Student: The target is ClpS, the ATP-dependent Clp protease adapter protein from Verrucomicrobiota: MNAVDAPAHEGQTRTKKKSDKPWQVVVLDDPVNLMEYVSRVLTNIFGFSTEKAKELMMAVHQKGRAVVWVGNREKAEMYVNQLHSAQLHATLDRAE

The starting minibinder is: HLKEEIEKMVTGDAKEVARAYLREASRYYPTLEEFIKAVKLLVRAFKRYIRELKDPEERKRAKKALNILLDEYLEEVERLKRLEQ

In silico complex, binder last:
């Protein structure tokens, strides 16, 4: 087992609120491309307009991934779990 | 076994077949987590079935049936969550 994500680094963490460091929730491409379903899930979980959800779904399809939420780690983990429960591929990552 | 259910959804009334399957699965698996995992296996098998179809019209129908299954699945998950306190 090898968890080797040693980040090379921008190296400056200058926020006065470490607990609020931004994390992003990323939806990843699905081999069988269920576009209509992805749009519905994004609307249900995040409250996006139909048009925004379709925009994000198209990004997943065309670019392989889309950022769907940014914020604190605890909520990001919650959203990833909800996306997994909806049978979508998702992960969390640090925001830029 | 999963292939037979998938074929029923694709060739018949996807909503009726999916709903029946999901209700039976939710009774068989005692926790929401186990139910979600079981449906994950069906969804993976369904996606494999779609990838192996060569006719574009058959793939389109099968994708539509999978979307119906997933919509019914979301409703069943919400129903089960309401039953858990």
């Amino acid at each position: 087992m090898n968890a080797v994500d040693a980040p090379a680094h921008e190296g400056q963490t200058r926020t006065k609120k470490k607990s609020d460091k931004p994390w992003q929730v990323v939806v990843l491409d699905d081999p069988v491309n269920l576009m209509e379903y992805v749009s519905r899930v994004l609307t249900n979980i995040f409250g996006f307009s139909t048009e925004k959800a379709k925009e994000l779904m198209m990004a997943v399809h065309q670019k392989g991934r889309a950022v769907v939420w940014v914020g604190n780690r605890e909520k990001a983990e919650m959203y990833v779990n909800q996306l997994h429960s909806a049978q979508l591929h998702a992960t969390l990552d640090r925001a830029e | 076994h999963l292939k037979e259910e998938i074929e029923k959804m694709v060739t018949g009334d996807a909503k009726e077949v999916a709903r029946a399957y999901l209700r039976e699965a939710s009774r068989y698996y005692p926790t929401l987590e186990e139910f979600i995992k079981a449906v994950k296996l069906l969804v993976r098998a369904f996606k494999r079935y779609i990838r192996e179809l060569k006719d574009p019209e058959e793939r389109k129908r099968a994708k539509k049936a999978l979307n119906i299954l997933l919509d019914e699945y979301l409703e069943e998950v919400e129903r089960l969550k309401r039953l858990e306190q």

Where do they meet?

Tutor: Structures and binding outcomes here are all computed, and none is measured. Binder helices 3 and 4 cover two target patches. One runs from the D30–L34 loop into a helix bearing Y37 and R40; the other comprises S85, A86 and Q87. Each mutant alters the binder and is compared with the reference, the best design so far.

Student: Does I36W/K40R/L74A bind more strongly than the starting design?

Tutor: No, predicted binding is far weaker. In helix 3, I36 rests on target S85 and K40 grazes target Q87; in helix 4, L74 covers target Y37 and A86. Tryptophan may crowd the first spot while alanine leaves a gap at the last, but the mutant has no reliable placement to inspect.

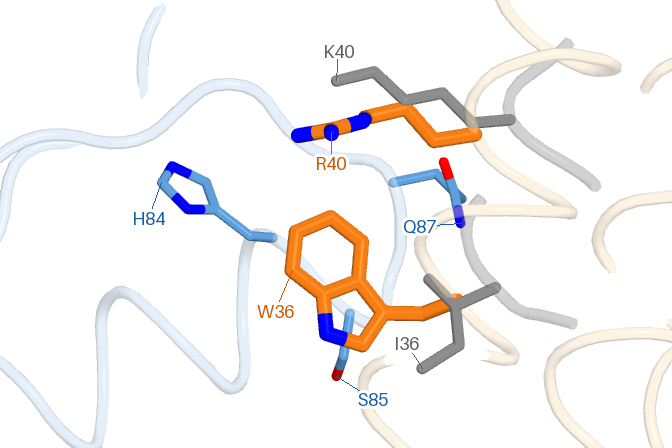
I36W and K40R near target H84, S85 and Q87, with old side chains gray, new ones orange and target residues blue. Here and below, any dashes link polar atoms that lie close in one sampled model; some don't hold up in repeat predictions, and the text doesn't count them.

Student: Does K47E/D71G/L74Q loosen the binder's hold?

Tutor: Yes, the predicted hold is greatly reduced, with no trustworthy pose. Binder K47 forms a salt bridge with target D30, and binder D71 with target R40. Glutamate would put like charges together, glycine removes the second pairing, and glutamine makes a hydrophobic contact polar. Any of these could be costly.

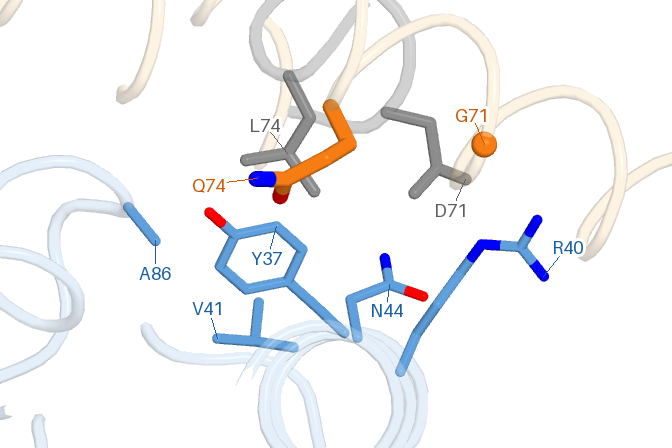
L74Q and D71G beside target Y37, R40 and A86.

Student: Does binding survive L70V/Y73R intact?

Tutor: No, it weakens sharply in the prediction, and the placement becomes uncertain. Helix 4's L70 spans target Y37 and Q87, while Y73 hydrogen-bonds to target Q87 and the S85 backbone. Valine has less reach, and flexible, charged arginine is probably a poor stand-in for a ring with a fixed hydroxyl.

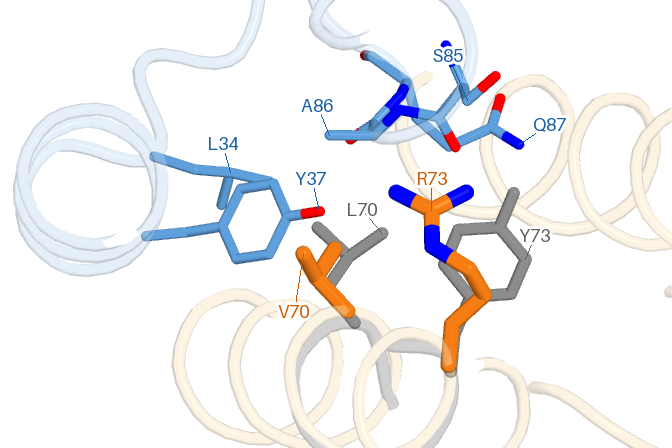
Y73R and L70V laid onto the reference pose, near target Y37, S85 and Q87.

Student: Does the more conservative I36V/L70I strengthen binding?

Tutor: No, computed binding falls steeply and no dependable pose emerges. Valine trims the contact with target S85. Isoleucine keeps leucine's size but branches nearer the backbone, which may spoil the fit against target Y37 and Q87. Being hydrophobic is apparently not enough at one or both positions.

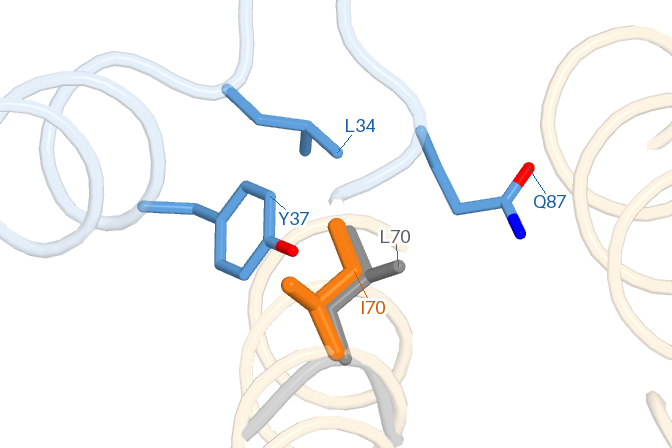
L70I laid onto the reference pose, beside target L34, Y37 and Q87.

Student: Is the hold reduced by E4Y/I36Q/R51K?

Tutor: Yes, it is predicted to weaken. Binder Q36 only brushes target S85 and Q87, losing the packing and backbone hydrogen bond seen with isoleucine. K51 gives up arginine's faint touch on target P31 and V32, and position 4 stays off the interface. Binder L66 shifts from target L34 to V32. New contacts, from binder K63 to the target P31 backbone and binder N67 to target L34, evidently fail to compensate.

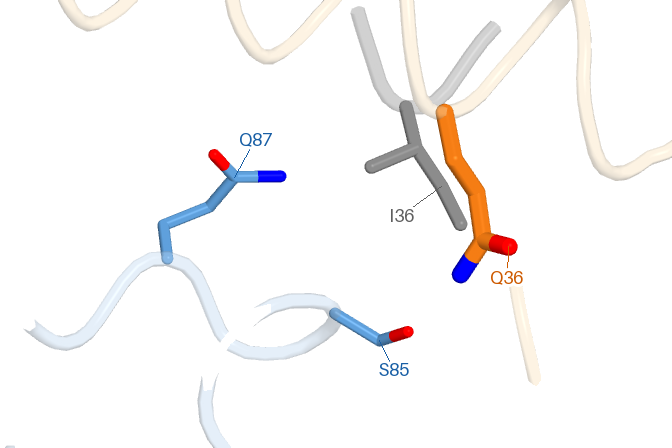
I36Q beside target S85 and Q87.

Student: Does binding come through V39L/L70D/E75I intact?

Tutor: No, the modelled binding is far poorer, without a credible pose. Binder V39 hardly reaches target Q87, and E75 has no lasting contact. L70D is the likeliest culprit, since it puts a short, charged side chain where leucine lies against the target's Y37 ring.

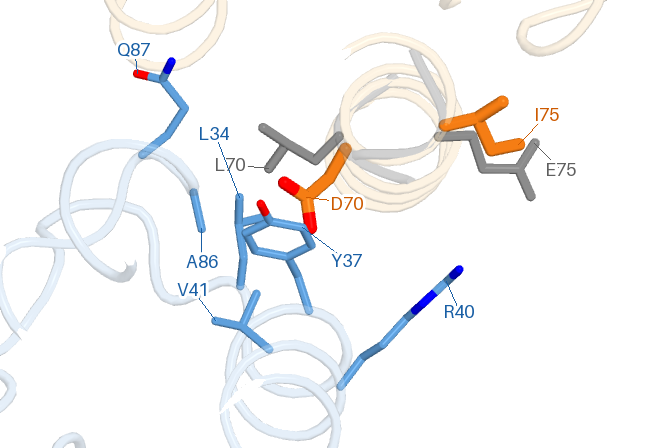
L70D and E75I laid onto the reference pose, near target Y37, R40 and Q87.

Student: Does H1S/V39W/N67E bring stronger binding?

Tutor: Yes, stronger binding is predicted, and this becomes the reference. In helix 4, N67's hydrogen bond to the target Y37 backbone gives way to E67 packing against target L34 and Y37. Binder R51 settles onto target V32, and binder K63 gains contact with target L34 and a hydrogen bond to the N33 backbone. Position 1 stays clear and position 39 still only skims target Q87, so glutamate's extra length is a plausible cause, though it is not isolated.

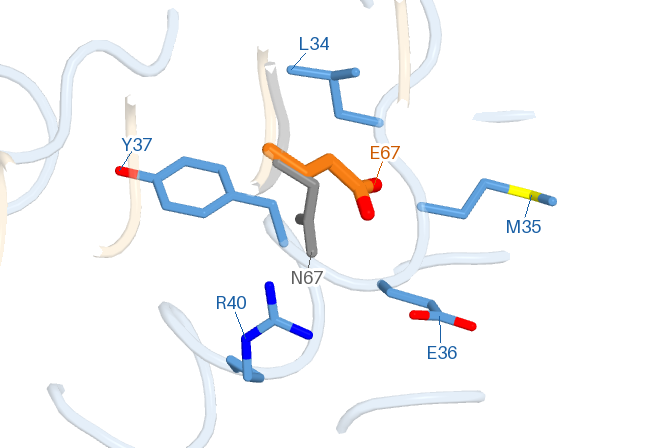
N67E beside target L34, Y37 and R40.

Student: Does K47Y/L70Y weaken this new reference's hold?

Tutor: Yes, drastically in the prediction, which finds no settled pose. Tyrosine at 47 cannot replace lysine's charge pairing with target D30. At 70, a broad ring may be too much for the space leucine fills against target Y37 and Q87.

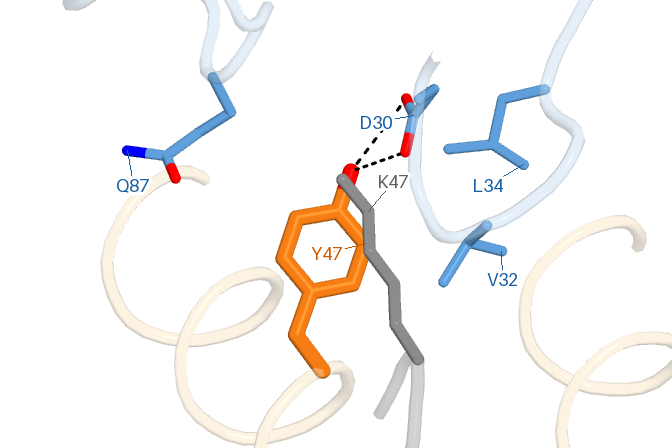
K47Y near target D30, V32 and L34.

Student: Is binding intact after E67D/L70F/D71N?

Tutor: No, it is expected to be much weaker, and its geometry is unresolved. Aspartate shortens the side chain lying on target L34 and Y37, phenylalanine adds bulk at 70, and asparagine removes the charge that pairs with target R40. Each looks modest, but they disturb neighboring contacts together.

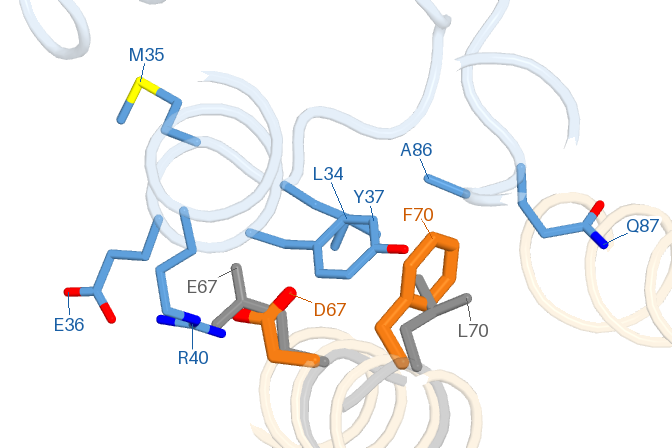
L70F and E67D laid onto the reference pose, near target L34, Y37 and Q87.

Student: Does L66R/L70K/E78P improve on the reference?

Tutor: No, predicted binding drops heavily, leaving no convincing pose. Two leucines, resting on target L34 and Y37 respectively, become positively charged, which should suit that hydrophobic surface poorly. Binder E78 makes no steady contact, but proline there could disrupt helix 4.

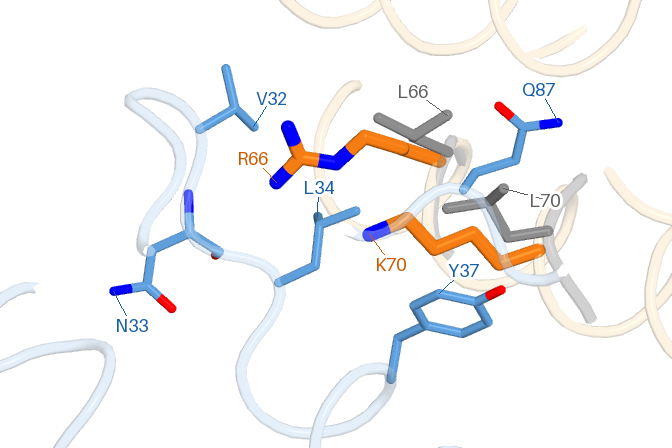
L70K and L66R laid onto the reference pose, near target L34, Y37 and Q87.

Student: Does K47R/L70W/L74Y reduce the hold?

Tutor: Yes, the computed hold is far weaker, with no reliable arrangement. Arginine keeps the positive charge facing target D30, so I suspect the two large rings more: both replace leucines against target Y37. That does not show that K47R alone is harmless.

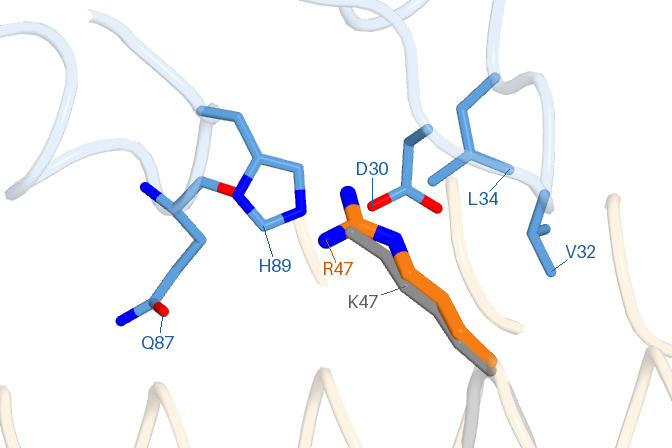
K47R laid onto the reference pose, near target D30, V32 and H89.

Student: Does binding withstand K47Y/K63I/Y73F?

Tutor: No, it is predicted to suffer badly, and the pose is in doubt. All three remove a polar group: the charge facing target D30, the amine that can bond to the target N33 backbone, and the hydroxyl that can bond to target S85 and Q87. Greater hydrophobicity apparently cannot make up for them.

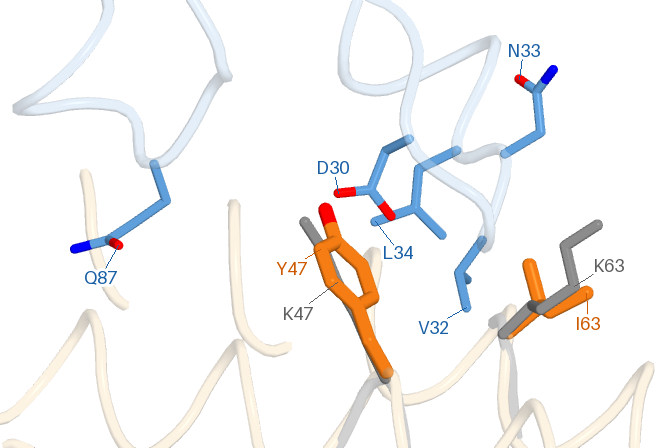
K47Y and K63I laid onto the reference pose, near target D30, V32 and N33.

Student: Is binding stronger with I36D/K40I/I50V?

Tutor: No, it is modelled as far weaker, with no clear placement. Along helix 3, aspartate may be too short and polar to rest on target S85, isoleucine replaces a lysine at the fringe of target Q87, and valine offers less to target V32 than I50 does. The blame cannot be divided.

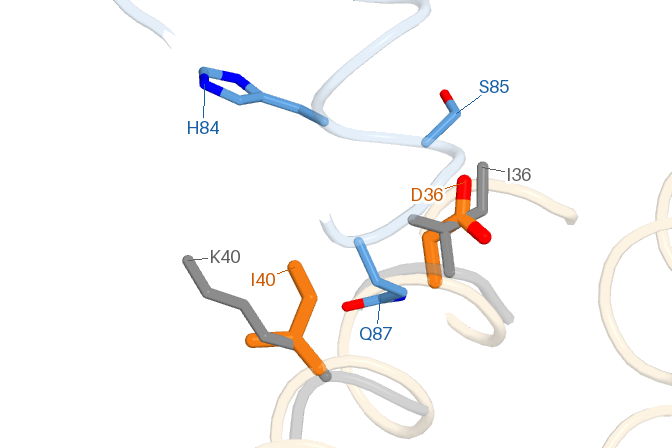
I36D and K40I laid onto the reference pose, near target H84, S85 and Q87.

Student: Does E67R/Y73R loosen the hold?

Tutor: Yes, a severe loss is predicted, with no dependable pose. Position 67 lies on target L34 and Y37, close to target R40, so reversing its charge may cause repulsion. Y73R also removes the tyrosine that bonds to target S85 and Q87.

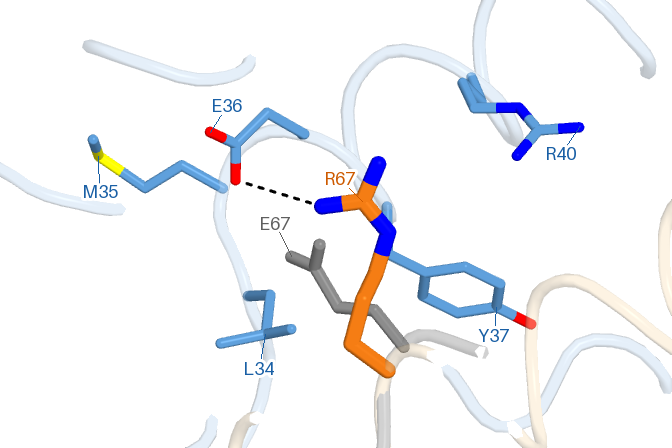
E67R near target L34, Y37 and R40.

Student: Does I36Q/V43I/R51K leave binding intact?

Tutor: No, predicted binding is much weaker, although a pose remains. Binder Q36 again loses the packing on target S85 and the backbone bond to target Q87. K51 merely grazes target P31 and V32, where arginine sits snugly, while position 43 contacts target Q87 either way. I36Q and R51K appear together in both mutants that carry them, so their effects stay entangled.

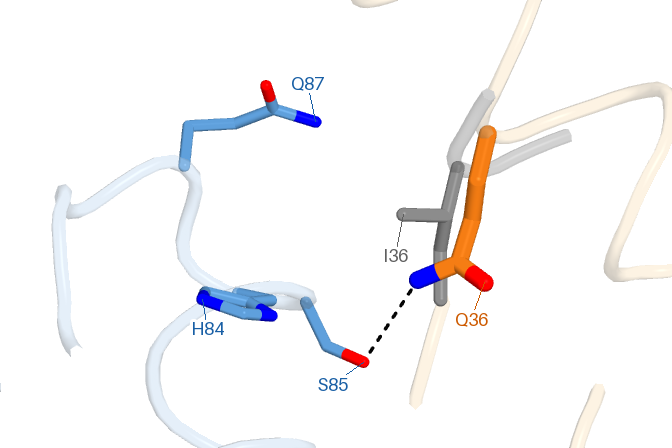
I36Q beside target H84, S85 and Q87.

Student: Does A20K/W39T bind more strongly than the reference?

Tutor: Yes, the prediction improves, and this is the new reference, keeping H1S and N67E. Position 20, in helix 2, stays off the target. T39 brushes target Q87 just as tryptophan does, and binder V43 actually loses its packing there. These contact changes do not explain the gain.

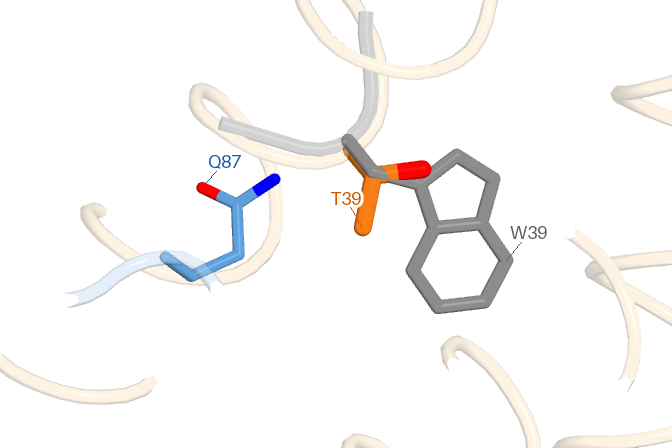
W39T beside target Q87.

Student: Does K40Y/K63L/L66Y reduce the hold?

Tutor: Yes, the predicted hold is greatly reduced. Binder L63 loses lysine's bond to the target N33 backbone, Y66 spreads across target V32 and L34, and Y40 hardly meets target Q87. Binder V43 and Y73 gain packing, but R51 slips off target V32, E67 off target Y37, and L70 off target Q87. The larger ring and missing bond may shift how the helices sit.

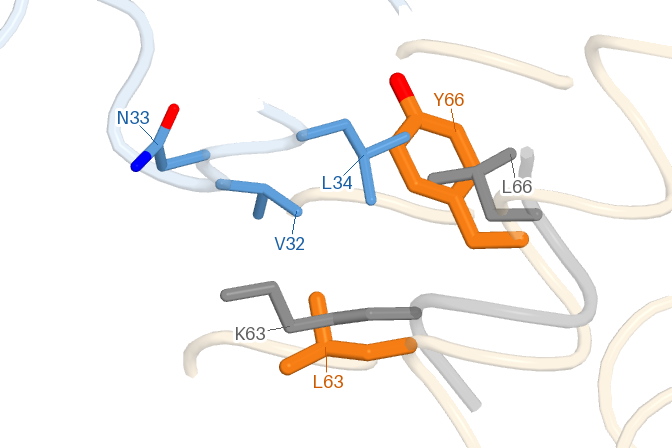
K63L and L66Y beside target V32, N33 and L34.

Student: Does binding survive I36E/K40R intact?

Tutor: Yes, predicted binding is about the same, so the reference stays. Binder E36 keeps the packing on target S85 and the backbone bond to target Q87, and adds a hydrogen bond to S85. Binder R40 reaches the target H84 backbone. The cost of taking these charged groups out of water may offset their new bonds.

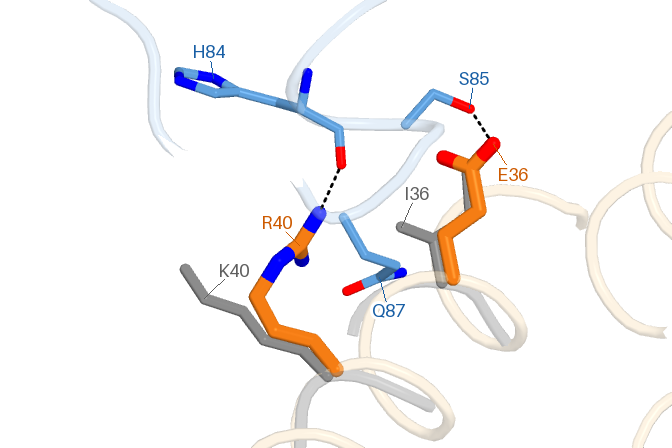
I36E and K40R beside target H84, S85 and Q87.

Student: Does K47W/Y73H/L74F give stronger binding?

Tutor: No, computed binding is far weaker and the pose unreliable. Tryptophan removes the salt bridge to target D30, histidine probably falls short of tyrosine's partners, target S85 and Q87, and phenylalanine may crowd target Y37 and A86.

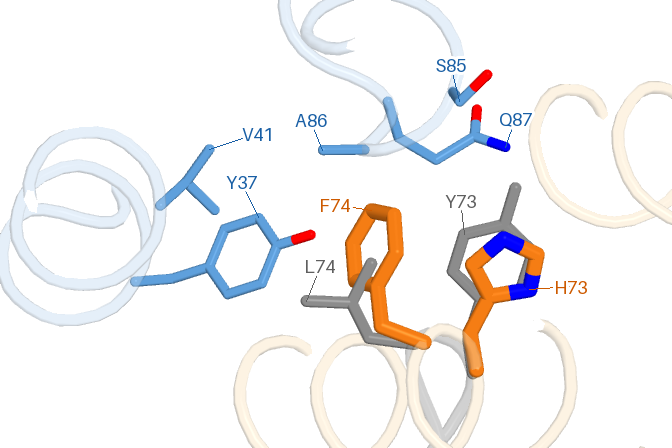
L74F and Y73H laid onto the reference pose, near target Y37, S85, A86 and Q87.

Student: Which design is best overall?

Tutor: The one carrying H1S/A20K/V39T/N67E relative to the start: SLKEEIEKMVTGDAKEVARKYLREASRYYPTLEEFIKATKLLVRAFKRYIRELKDPEERKRAKKALEILLDEYLEEVERLKRLEQ

Its predicted binding is far better than the starting design's, and its interface is modelled with confidence. Binder E67 here joins D71 in forming salt bridges with target R40.

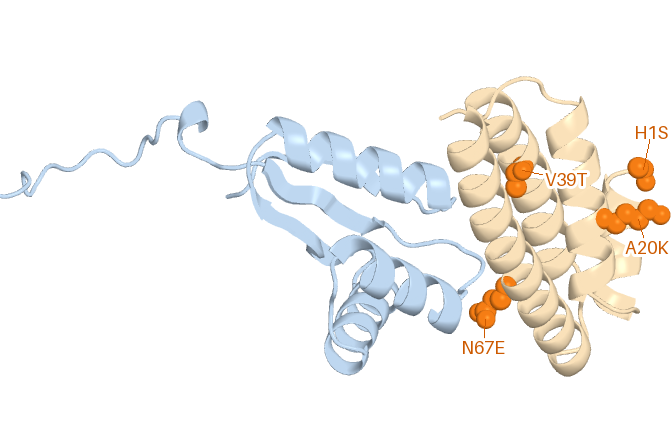
The final complex, with the target pale blue, the binder pale orange and side chains that differ from the start as orange spheres.

Student: So what does this target want from a binder?

Tutor: The predictions favor leucines at binder positions 66, 70 and 74, covering target L34, Y37 and A86, with I50 and R51 against target V32. Around these they favor matched charges: binder K47 for target D30, and binder E67 and D71 for target R40. Binder K63 bonds to the target N33 backbone, and binder Y73 to target S85 and Q87. Position 36 does best when it rests on target S85 and keeps its backbone bond to Q87, as with isoleucine, or glutamate alongside K40R.

They disfavor reversed charges, lost hydrogen-bonding groups, and rings or charges in place of those leucines. Every mutant that replaces L70 or Y73 fares far worse. Substitutions always come in groups, though, so the case for any single position remains an inference.